# Fitting a nanobody to a helical site on a TIGR02265 family protein

The site on this TIGR02265 family protein from Myxococcaceae poses a mixed chemical problem. Its helices present valine, leucine and alanine next to charged side chains, and its glycine-containing loops leave backbone exposed. A binder has to cover the nonpolar surface while giving partners to any polar groups it takes out of water.

Target sequence: MPAGMLNLPEDVARDLEARLAATTPEDTSRGLFFLGVLDAVRFLGGADAVKRCLELVGETADFMPMQTYPFPRFLRLSYVAAEQLSPLVGGHAAAQRQIGTQAMVDFLNSMFARDFVQQTGGDPRRLLELMHSGYRTALNFGERSVEWLGPKAGRVIMKRSLMPVPYNEGIIQSALEVAGVQDVQVRGQAQSLVDAIYDVSWS

Starting nanobody: DVQLQASGGGSVQAGGSLRLSCVASQNPSTFLNSGWYRQVPGSQRERVALIVLDFTFYAGSVEGRFTISRDNAKNSIYLQMNNLKPEDSAVYYCRALFGRIYWGQGTQVTVSS

The two are predicted to dock like this:
């Protein structure tokens, strides 16, 4: 049992519980991304905010970047972190978007990203086509694909994505910005608790 | 807050060389994901060269002639521009992605035939 309440607003807690119920024992995320959540909290909220997050979720900061961990632990950490950041960045959705941005930054600074970056060749369309393989270096579940709407516009389709829409908006936005395109627009729409589409365009 | 200062522009004859520099005010990891862009009046800013991790990518029109590099000790990136052509004339901007996008002020490059 977690050490006390997670101190989440009722609607946020209800959303987290629904996502936790949708997990399986086999769902994992790599420790690099747990550390990335803590880095986002440290950058915006300082060392005391990190300590509070860890205490609330009953975690320690001893995650090994290459090791995999049960995804429910990532969900709890991410939601508590997003609430710590919420007053600093303008709400829970904005905080989840920031955590997603940090996940992309951490991925790019890791050994997991080398093949992904090389295969994209600096091409934003190729990046979106390879997004599924990029996600699979971090997670062992879910599916991602893209349907093209034009040369610089597409629809990213995510099936069984346990993180909320804003988190993935942050990843997609950041990924395209890394590819060097301009005027990136990402607008996600949930189709169910765990399925969503993301309309993407750039100039 | 990160501030980027670009410099090294100027006028040169076709076939010549220039080296652009961009220095960041703070944060030693500023240029981990960074690049050079250029803009001709009336056109969109176009990507010229990009650094992602240890990889570099170039626009086809400059590949083989331009080289982007990073010097972490000086918190700087550079664009070495060789065999310049009149169509390379533009305002050049550096860009860093460090939590958010930062742009330097433009530096004019003019290549005369």

Every structure and every effect on binding here is a computed prediction, not a measurement. Residues are numbered sequentially along each chain, without an antibody numbering scheme.

In the starting model, the binder's CDR2 gathers hydrophobic side chains around target Val117, and its Asp54 forms a salt bridge with target Arg114. Framework residues Tyr37, Arg45 and Arg47 hydrogen bond to the target in and beside its loops, while CDR3 lies against target Glu177 and Val178. Each variant is made from the best design so far and compared with it.

## The CDR2 face and the target's glycines

What Phe57Tyr is predicted to do to binding is weaken it. The original ring rests against target Val117, Gly121 and Gly122, and the variant has no reliable placement. An added hydroxyl may be awkward to accommodate so near the target backbone, though that is an inference.

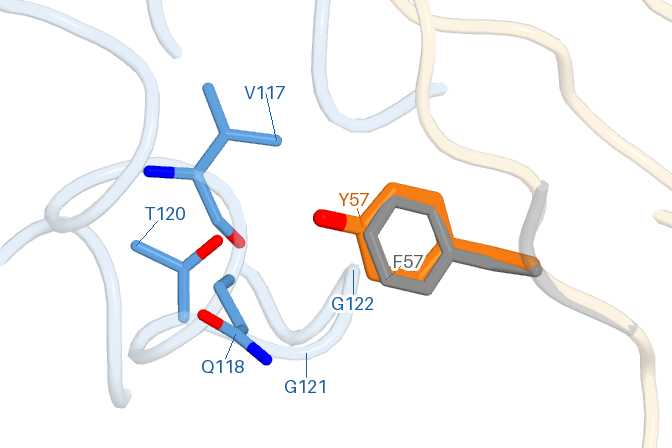
Phe57Tyr is overlaid on the earlier pose near target Val117, Gly121 and Gly122, with the old side chain gray, the new one orange and target residues blue. Each close-up shows one of several predicted models, with close polar atoms joined by dashes; the text counts only contacts that most of the models share.

Our model suggests that Leu53Tyr, Phe57Leu and Ile101Lys together hinder recognition of the target. Binder Leu53 originally nestles among target Leu108, Ala113 and Val117, Phe57 covers the glycine loop, and Ile101 lies against target Glu177. A lysine might in principle pair with that glutamate, but the new complex is too uncertain to show this or to single out a culprit.

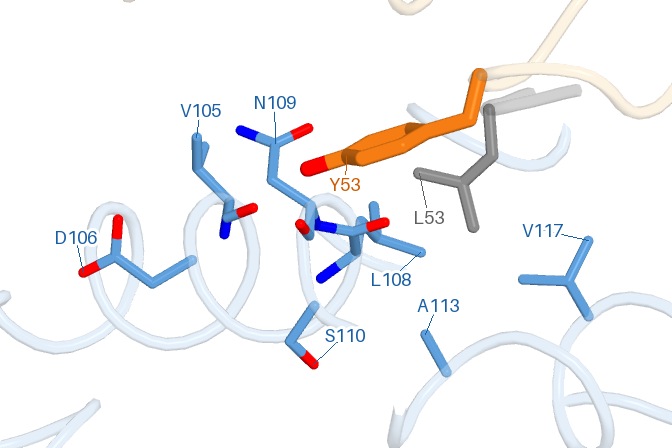
Leu53Tyr is overlaid on the earlier pose beside target Leu108, Ala113 and Val117.

What Leu50Tyr produces is weaker predicted binding. The leucine touches target Ala179, and the model cannot settle on a position for the tyrosine variant. The space over this small target residue probably suits a compact aliphatic group better than a large ring.

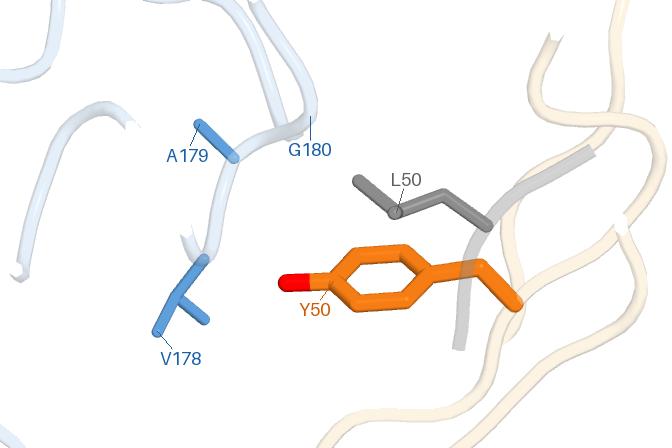
Leu50Tyr is shown with target Val178, Ala179 and Gly180.

The binder bearing Phe57Leu alone is predicted to underperform the best design so far. Its docking is uncertain, so nothing can be said about what replaces the ring's contacts with target Val117, Gly121 and Gly122. Leucine is also hydrophobic, which suggests that shape matters: a flat ring can lie along glycine backbone as a branched chain cannot.

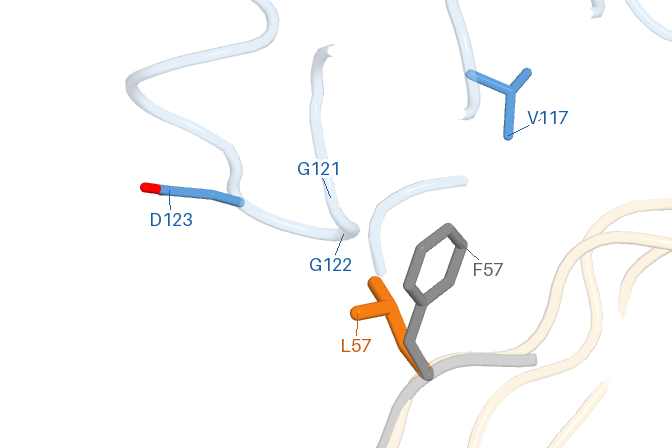
Phe57Leu is overlaid on the earlier pose near target Val117, Gly121 and Gly122.

The variant with Asn33Thr, Phe57Glu and Arg95Lys is expected to bind the target worse. Beforehand, binder Asn33 only grazes target Leu108 and Val178, and Arg95 hydrogen bonds to the backbone of target Glu177. No dependable arrangement emerges afterwards. Losing the ring at position 57 is a plausible cause, but the other changes may contribute. The starting design remains the best so far.

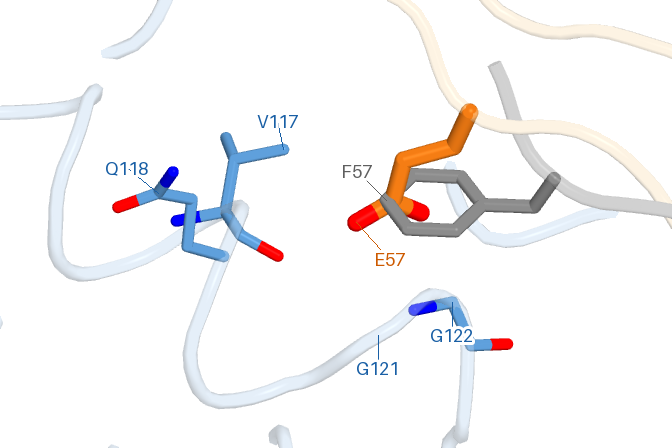
Phe57Glu is shown with target Val117, Gln118, Gly121 and Gly122.

## CDR3 and CDR2 on either side of the site

What Tyr58Glu and Gly99Arg do to modelled binding is strengthen it greatly, and both are carried forward. Binder Gly99 only brushes target Thr101, whereas the arginine reaches target Phe43. Position 58 makes no lasting target contact before or after. Arginine's long chain and flat, charged tip suit an aromatic neighbour, making this an attractive explanation, although the variant does not separate the two changes.

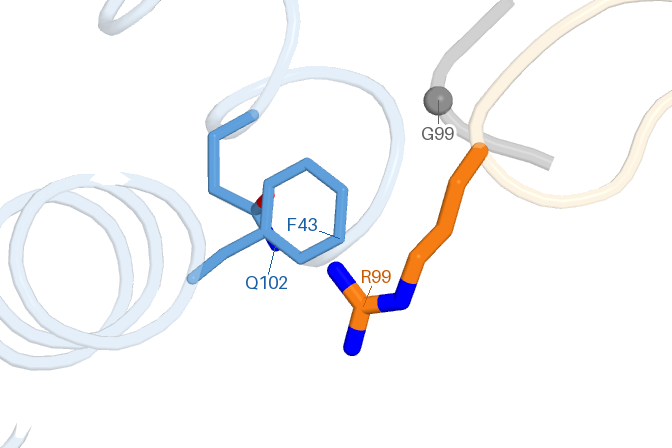
Gly99Arg is shown with target Phe43 and Gln102.

Our model suggests that Phe57Tyr with Ile101Asn hinders recognition. The tyrosine stays on target Gly121 and Gly122 but trades packing against Val117 for a hydrogen bond to its backbone. Binder Asn101 scarcely reaches target Glu177, where isoleucine made firm contact, and binder Gln44 loses a hydrogen bond to target Ser203. The new polar contact apparently fails to repay these losses.

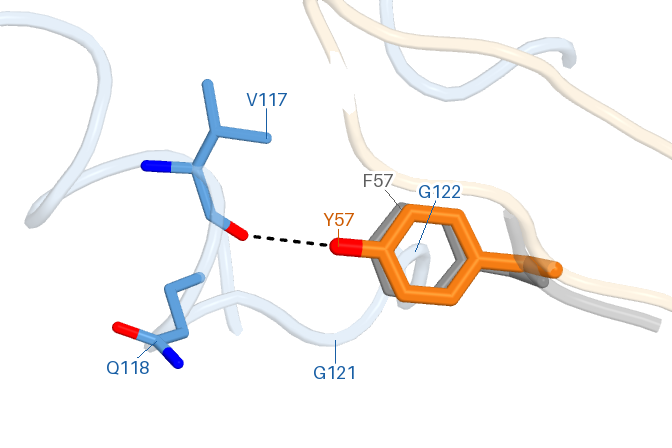
Phe57Tyr is shown beside target Val117, Gln118, Gly121 and Gly122.

What Phe55Leu and Leu97Ile produce is much weaker predicted binding. Binder Phe55 spans target Arg114, Val117 and Gln118, while leucine retains only Arg114. At position 97, isoleucine keeps target Val178 but exchanges Glu177 for Val105. Binder Leu53 also shifts from target Ala113 to Asn109, and binder Arg45 loses its backbone hydrogen bond with target Gln182. Even changes that preserve hydrophobicity can rearrange contacts across an interface.

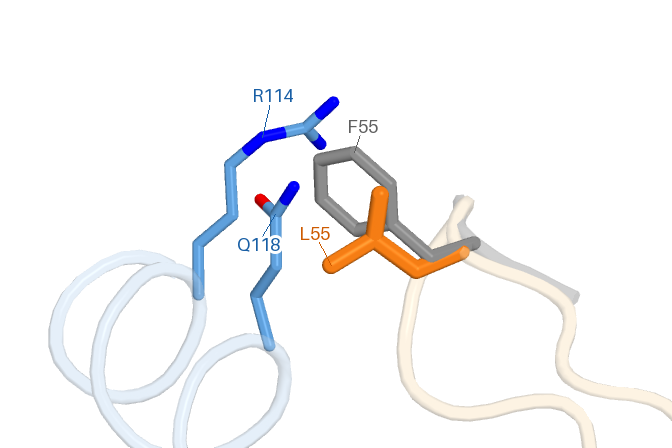
Phe55Leu is shown near target Arg114 and Gln118, with the old binder overlaid on the new pose.

## CDR1 and the helical surface

The binder bearing Pro28Ile outperforms the best design so far in the prediction, and takes its place. Neither residue at position 28 holds a contact with the target. Nearby, however, binder Leu32 now settles against target Val105, Leu108 and Val178. Removing proline's backbone restriction may let CDR1 fit more closely. The gain comes despite lost hydrogen bonds from binder Gln44 to target Ser203 and from binder Arg95 to the backbone of target Glu177.

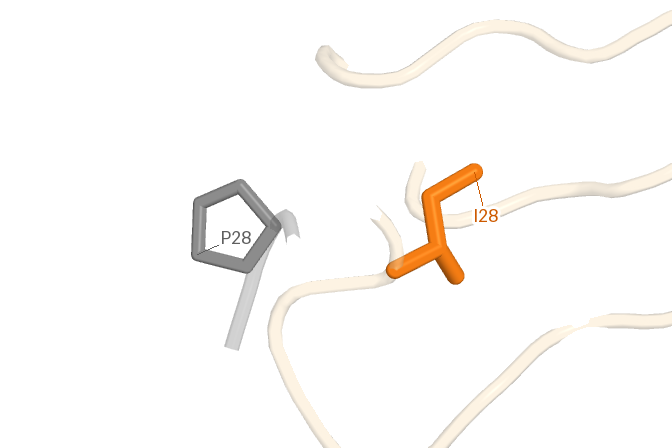
Pro28Ile is shown with no target residue close enough to draw.

The variant with Leu32Gln and Val52Ile is expected to bind about equally well, so it is not kept. Glutamine preserves contact with target Val105 and Leu108, gives up Val178 and hydrogen bonds to Ser174, which may be an even trade. Binder Ile52 touches target Val117 and Val178, just as valine does.

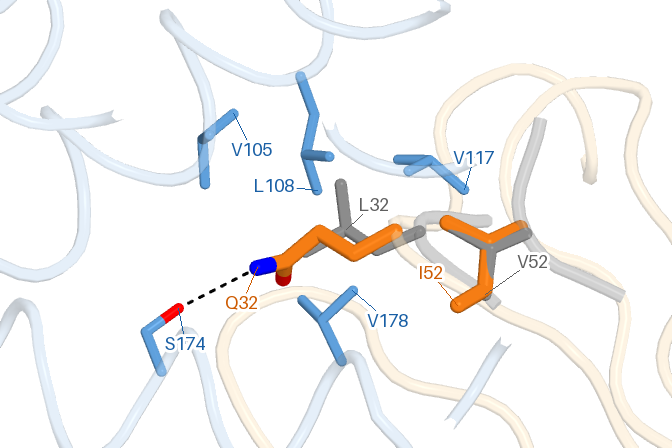
Leu32Gln and Val52Ile are shown with target Val105, Leu108, Val117, Ser174 and Val178.

## Across CDR2 and CDR1

What Phe55Thr does to computed binding is weaken it sharply. Threonine hydrogen bonds to target Arg114, but the ring's broad contact with Arg114, Val117 and Gln118 disappears and the binder sits differently. This single change shows that position 55 matters in the model, probably because a small polar side chain cannot cover that stretch of helix.

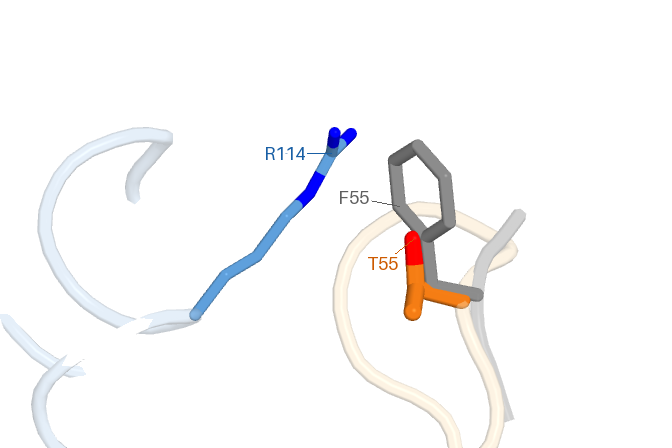
Phe55Thr is shown beside target Arg114, with the old binder overlaid on the new pose.

Our model suggests that Thr30Arg with Leu32Gln leaves recognition about the same, and the pair is not adopted. Position 30 has no persistent target contact with either side chain. Binder Gln32 again keeps target Val105 and Leu108 and lets go of Val178, this time without bonding to Ser174. Binder Trp103 also loses contact with target Gln182, with little net effect.

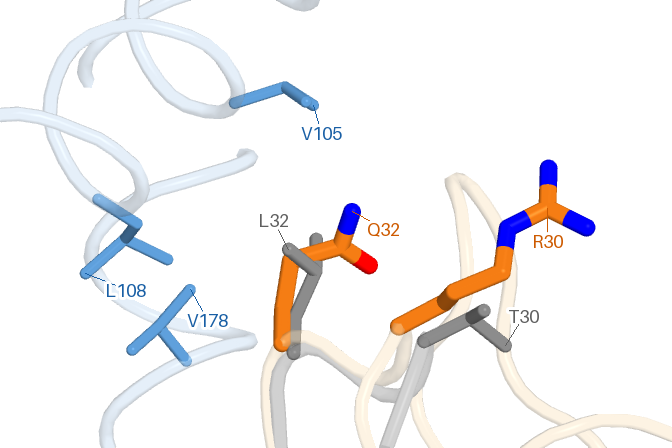
Leu32Gln and Thr30Arg are shown with target Val105, Leu108 and Val178.

What Leu50Lys produces is far weaker predicted binding. By now the leucine contacts target Ala179 and Gly180, and the lysine variant cannot be placed with any assurance. Burying a charge there is likely to be costly. Together with the tyrosine result, this suggests that position 50 needs both moderate size and nonpolar character.

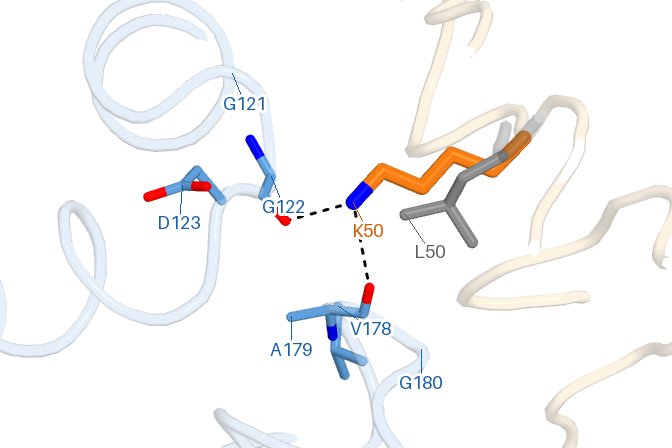
Leu50Lys is shown with target Gly122, Asp123, Ala179 and Gly180.

The binder bearing Leu53Gln and Phe55Arg is predicted to fall far below the best design so far. The original pair covers target Ala113, Arg114, Val117 and Gln118, and the variant yields no trustworthy complex. Lost hydrophobic surface and a positive charge brought near target Arg114 are both possible reasons, but their shares cannot be separated.

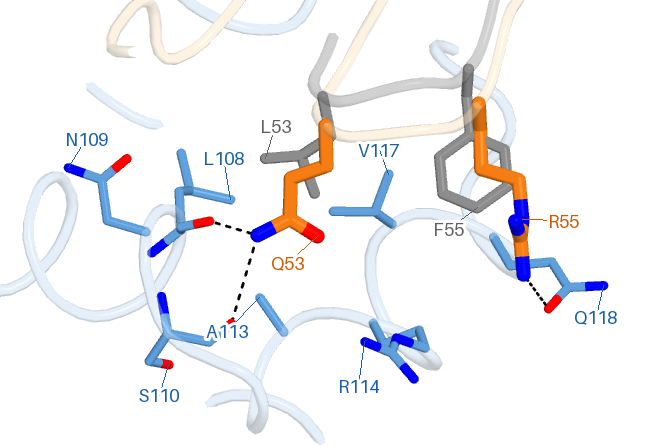
Leu53Gln and Phe55Arg are shown with target Ala113, Arg114, Val117 and Gln118.

## CDR3 beside target Phe43

The Arg99Pro variant is expected to bind the target much worse. In the best design so far, the arginine lies against target Phe43 and also hydrogen bonds to Gln102. Proline keeps only the Phe43 contact, and binder Leu32 loses touch with target Val178. Touching the ring thus seems insufficient: arginine's hydrogen bond may matter, or proline may distort the loop.

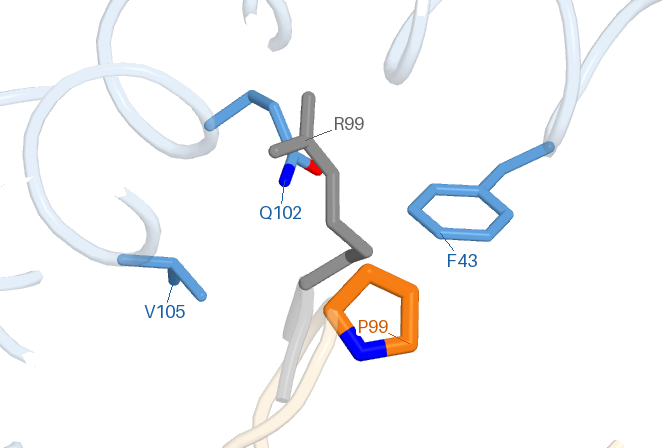
Arg99Pro is shown near target Phe43, Gln102 and Val105, with the old binder overlaid on the new pose.

## CDR1 beside target Val178

What Leu32Gln, Asn33Ser and Val52Ile do to predicted binding is strengthen it, and all three are carried forward. Binder Gln32 touches target Val105 and Leu108 and bonds to Ser174, while Ile52 keeps the valine's contacts. At position 33, asparagine had come to hydrogen bond with the backbone of target Glu177 and Val178. Serine retains the bond and packing at Val178, binder Arg95 regains its bond to the Glu177 backbone, and binder Tyr37 gains packing against target Gly180.

Leu32Gln with Val52Ile was neutral on this same parent, so Asn33Ser makes the difference, at least in their company. The smaller side chain may leave room for Arg95 to reach the target backbone.

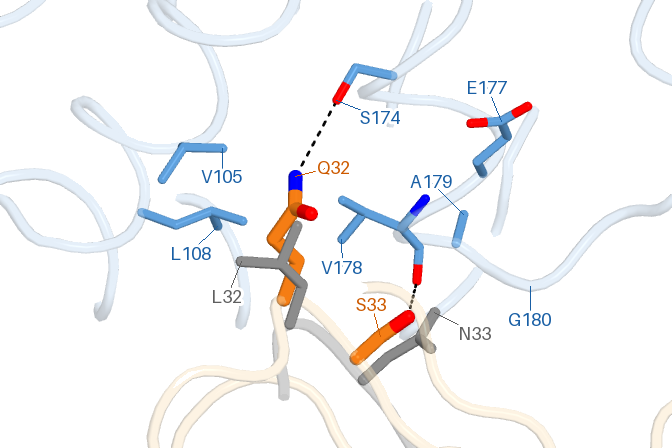
Leu32Gln and Asn33Ser are shown with target Val105, Leu108, Ser174, Glu177 and Val178.

Our model suggests that Ser33Met hinders recognition, so serine stays. Methionine still touches target Val178, but its side chain cannot donate the hydrogen bond. Binder Arg95 switches its bond from the backbone of target Glu177 to that of Gly180, and both it and binder Tyr37 lose packing against that glycine. This fits the idea that a larger residue here crowds its neighbours.

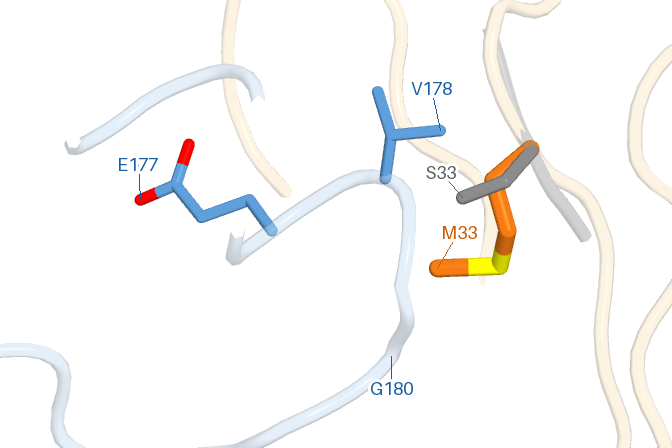
Ser33Met is shown with target Glu177, Val178 and Gly180.

## The interface as a whole

The best design overall carries Pro28Ile, Leu32Gln, Asn33Ser, Val52Ile, Tyr58Glu and Gly99Arg. It is predicted to bind far better than the starting nanobody, and its interface is modelled with confidence.

Final nanobody: DVQLQASGGGSVQAGGSLRLSCVASQNISTFQSSGWYRQVPGSQRERVALIILDFTFEAGSVEGRFTISRDNAKNSIYLQMNNLKPEDSAVYYCRALFRRIYWGQGTQVTVSS

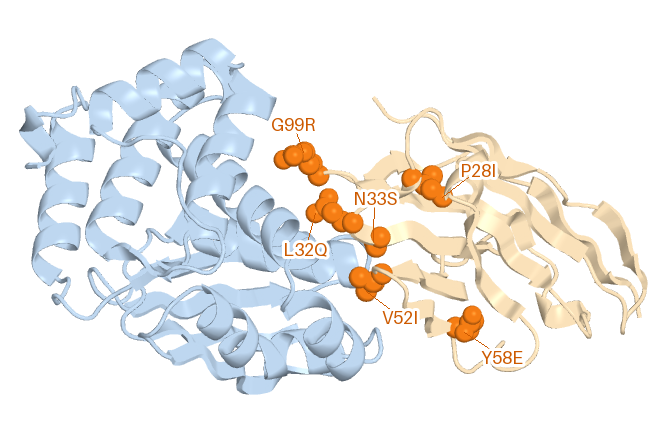
The final complex is shown with the target pale blue, the binder pale orange and the side chains that differ from the start as orange spheres.

The predictions favor a hydrophobic CDR2 core, with Phe55 across the helix bearing target Val117, Phe57 against the adjoining glycines, and Leu50 over target Ala179. Aliphatic residues at binder positions 52 and 53 complete that patch, with either valine or isoleucine tolerated at 52. The binder's Asp54 salt bridge and the hydrogen bonds from Tyr37, Arg45 and Arg47 are present in the final model, though no variant changes those residues.

Around the core, the predictions favor arginine at binder position 99, reaching target Phe43 and Gln102, and a small hydrogen bond donor at 33, facing the backbone of target Val178. Position 32 accepts leucine or glutamine, and isoleucine is preferred to proline at 28, apparently through its effect on the loop. The changes to avoid, according to the model, are bulk or positive charge at 50, methionine at 33, proline at 99, and replacement of the phenylalanines at 55 and 57, even by tyrosine in the case of 57.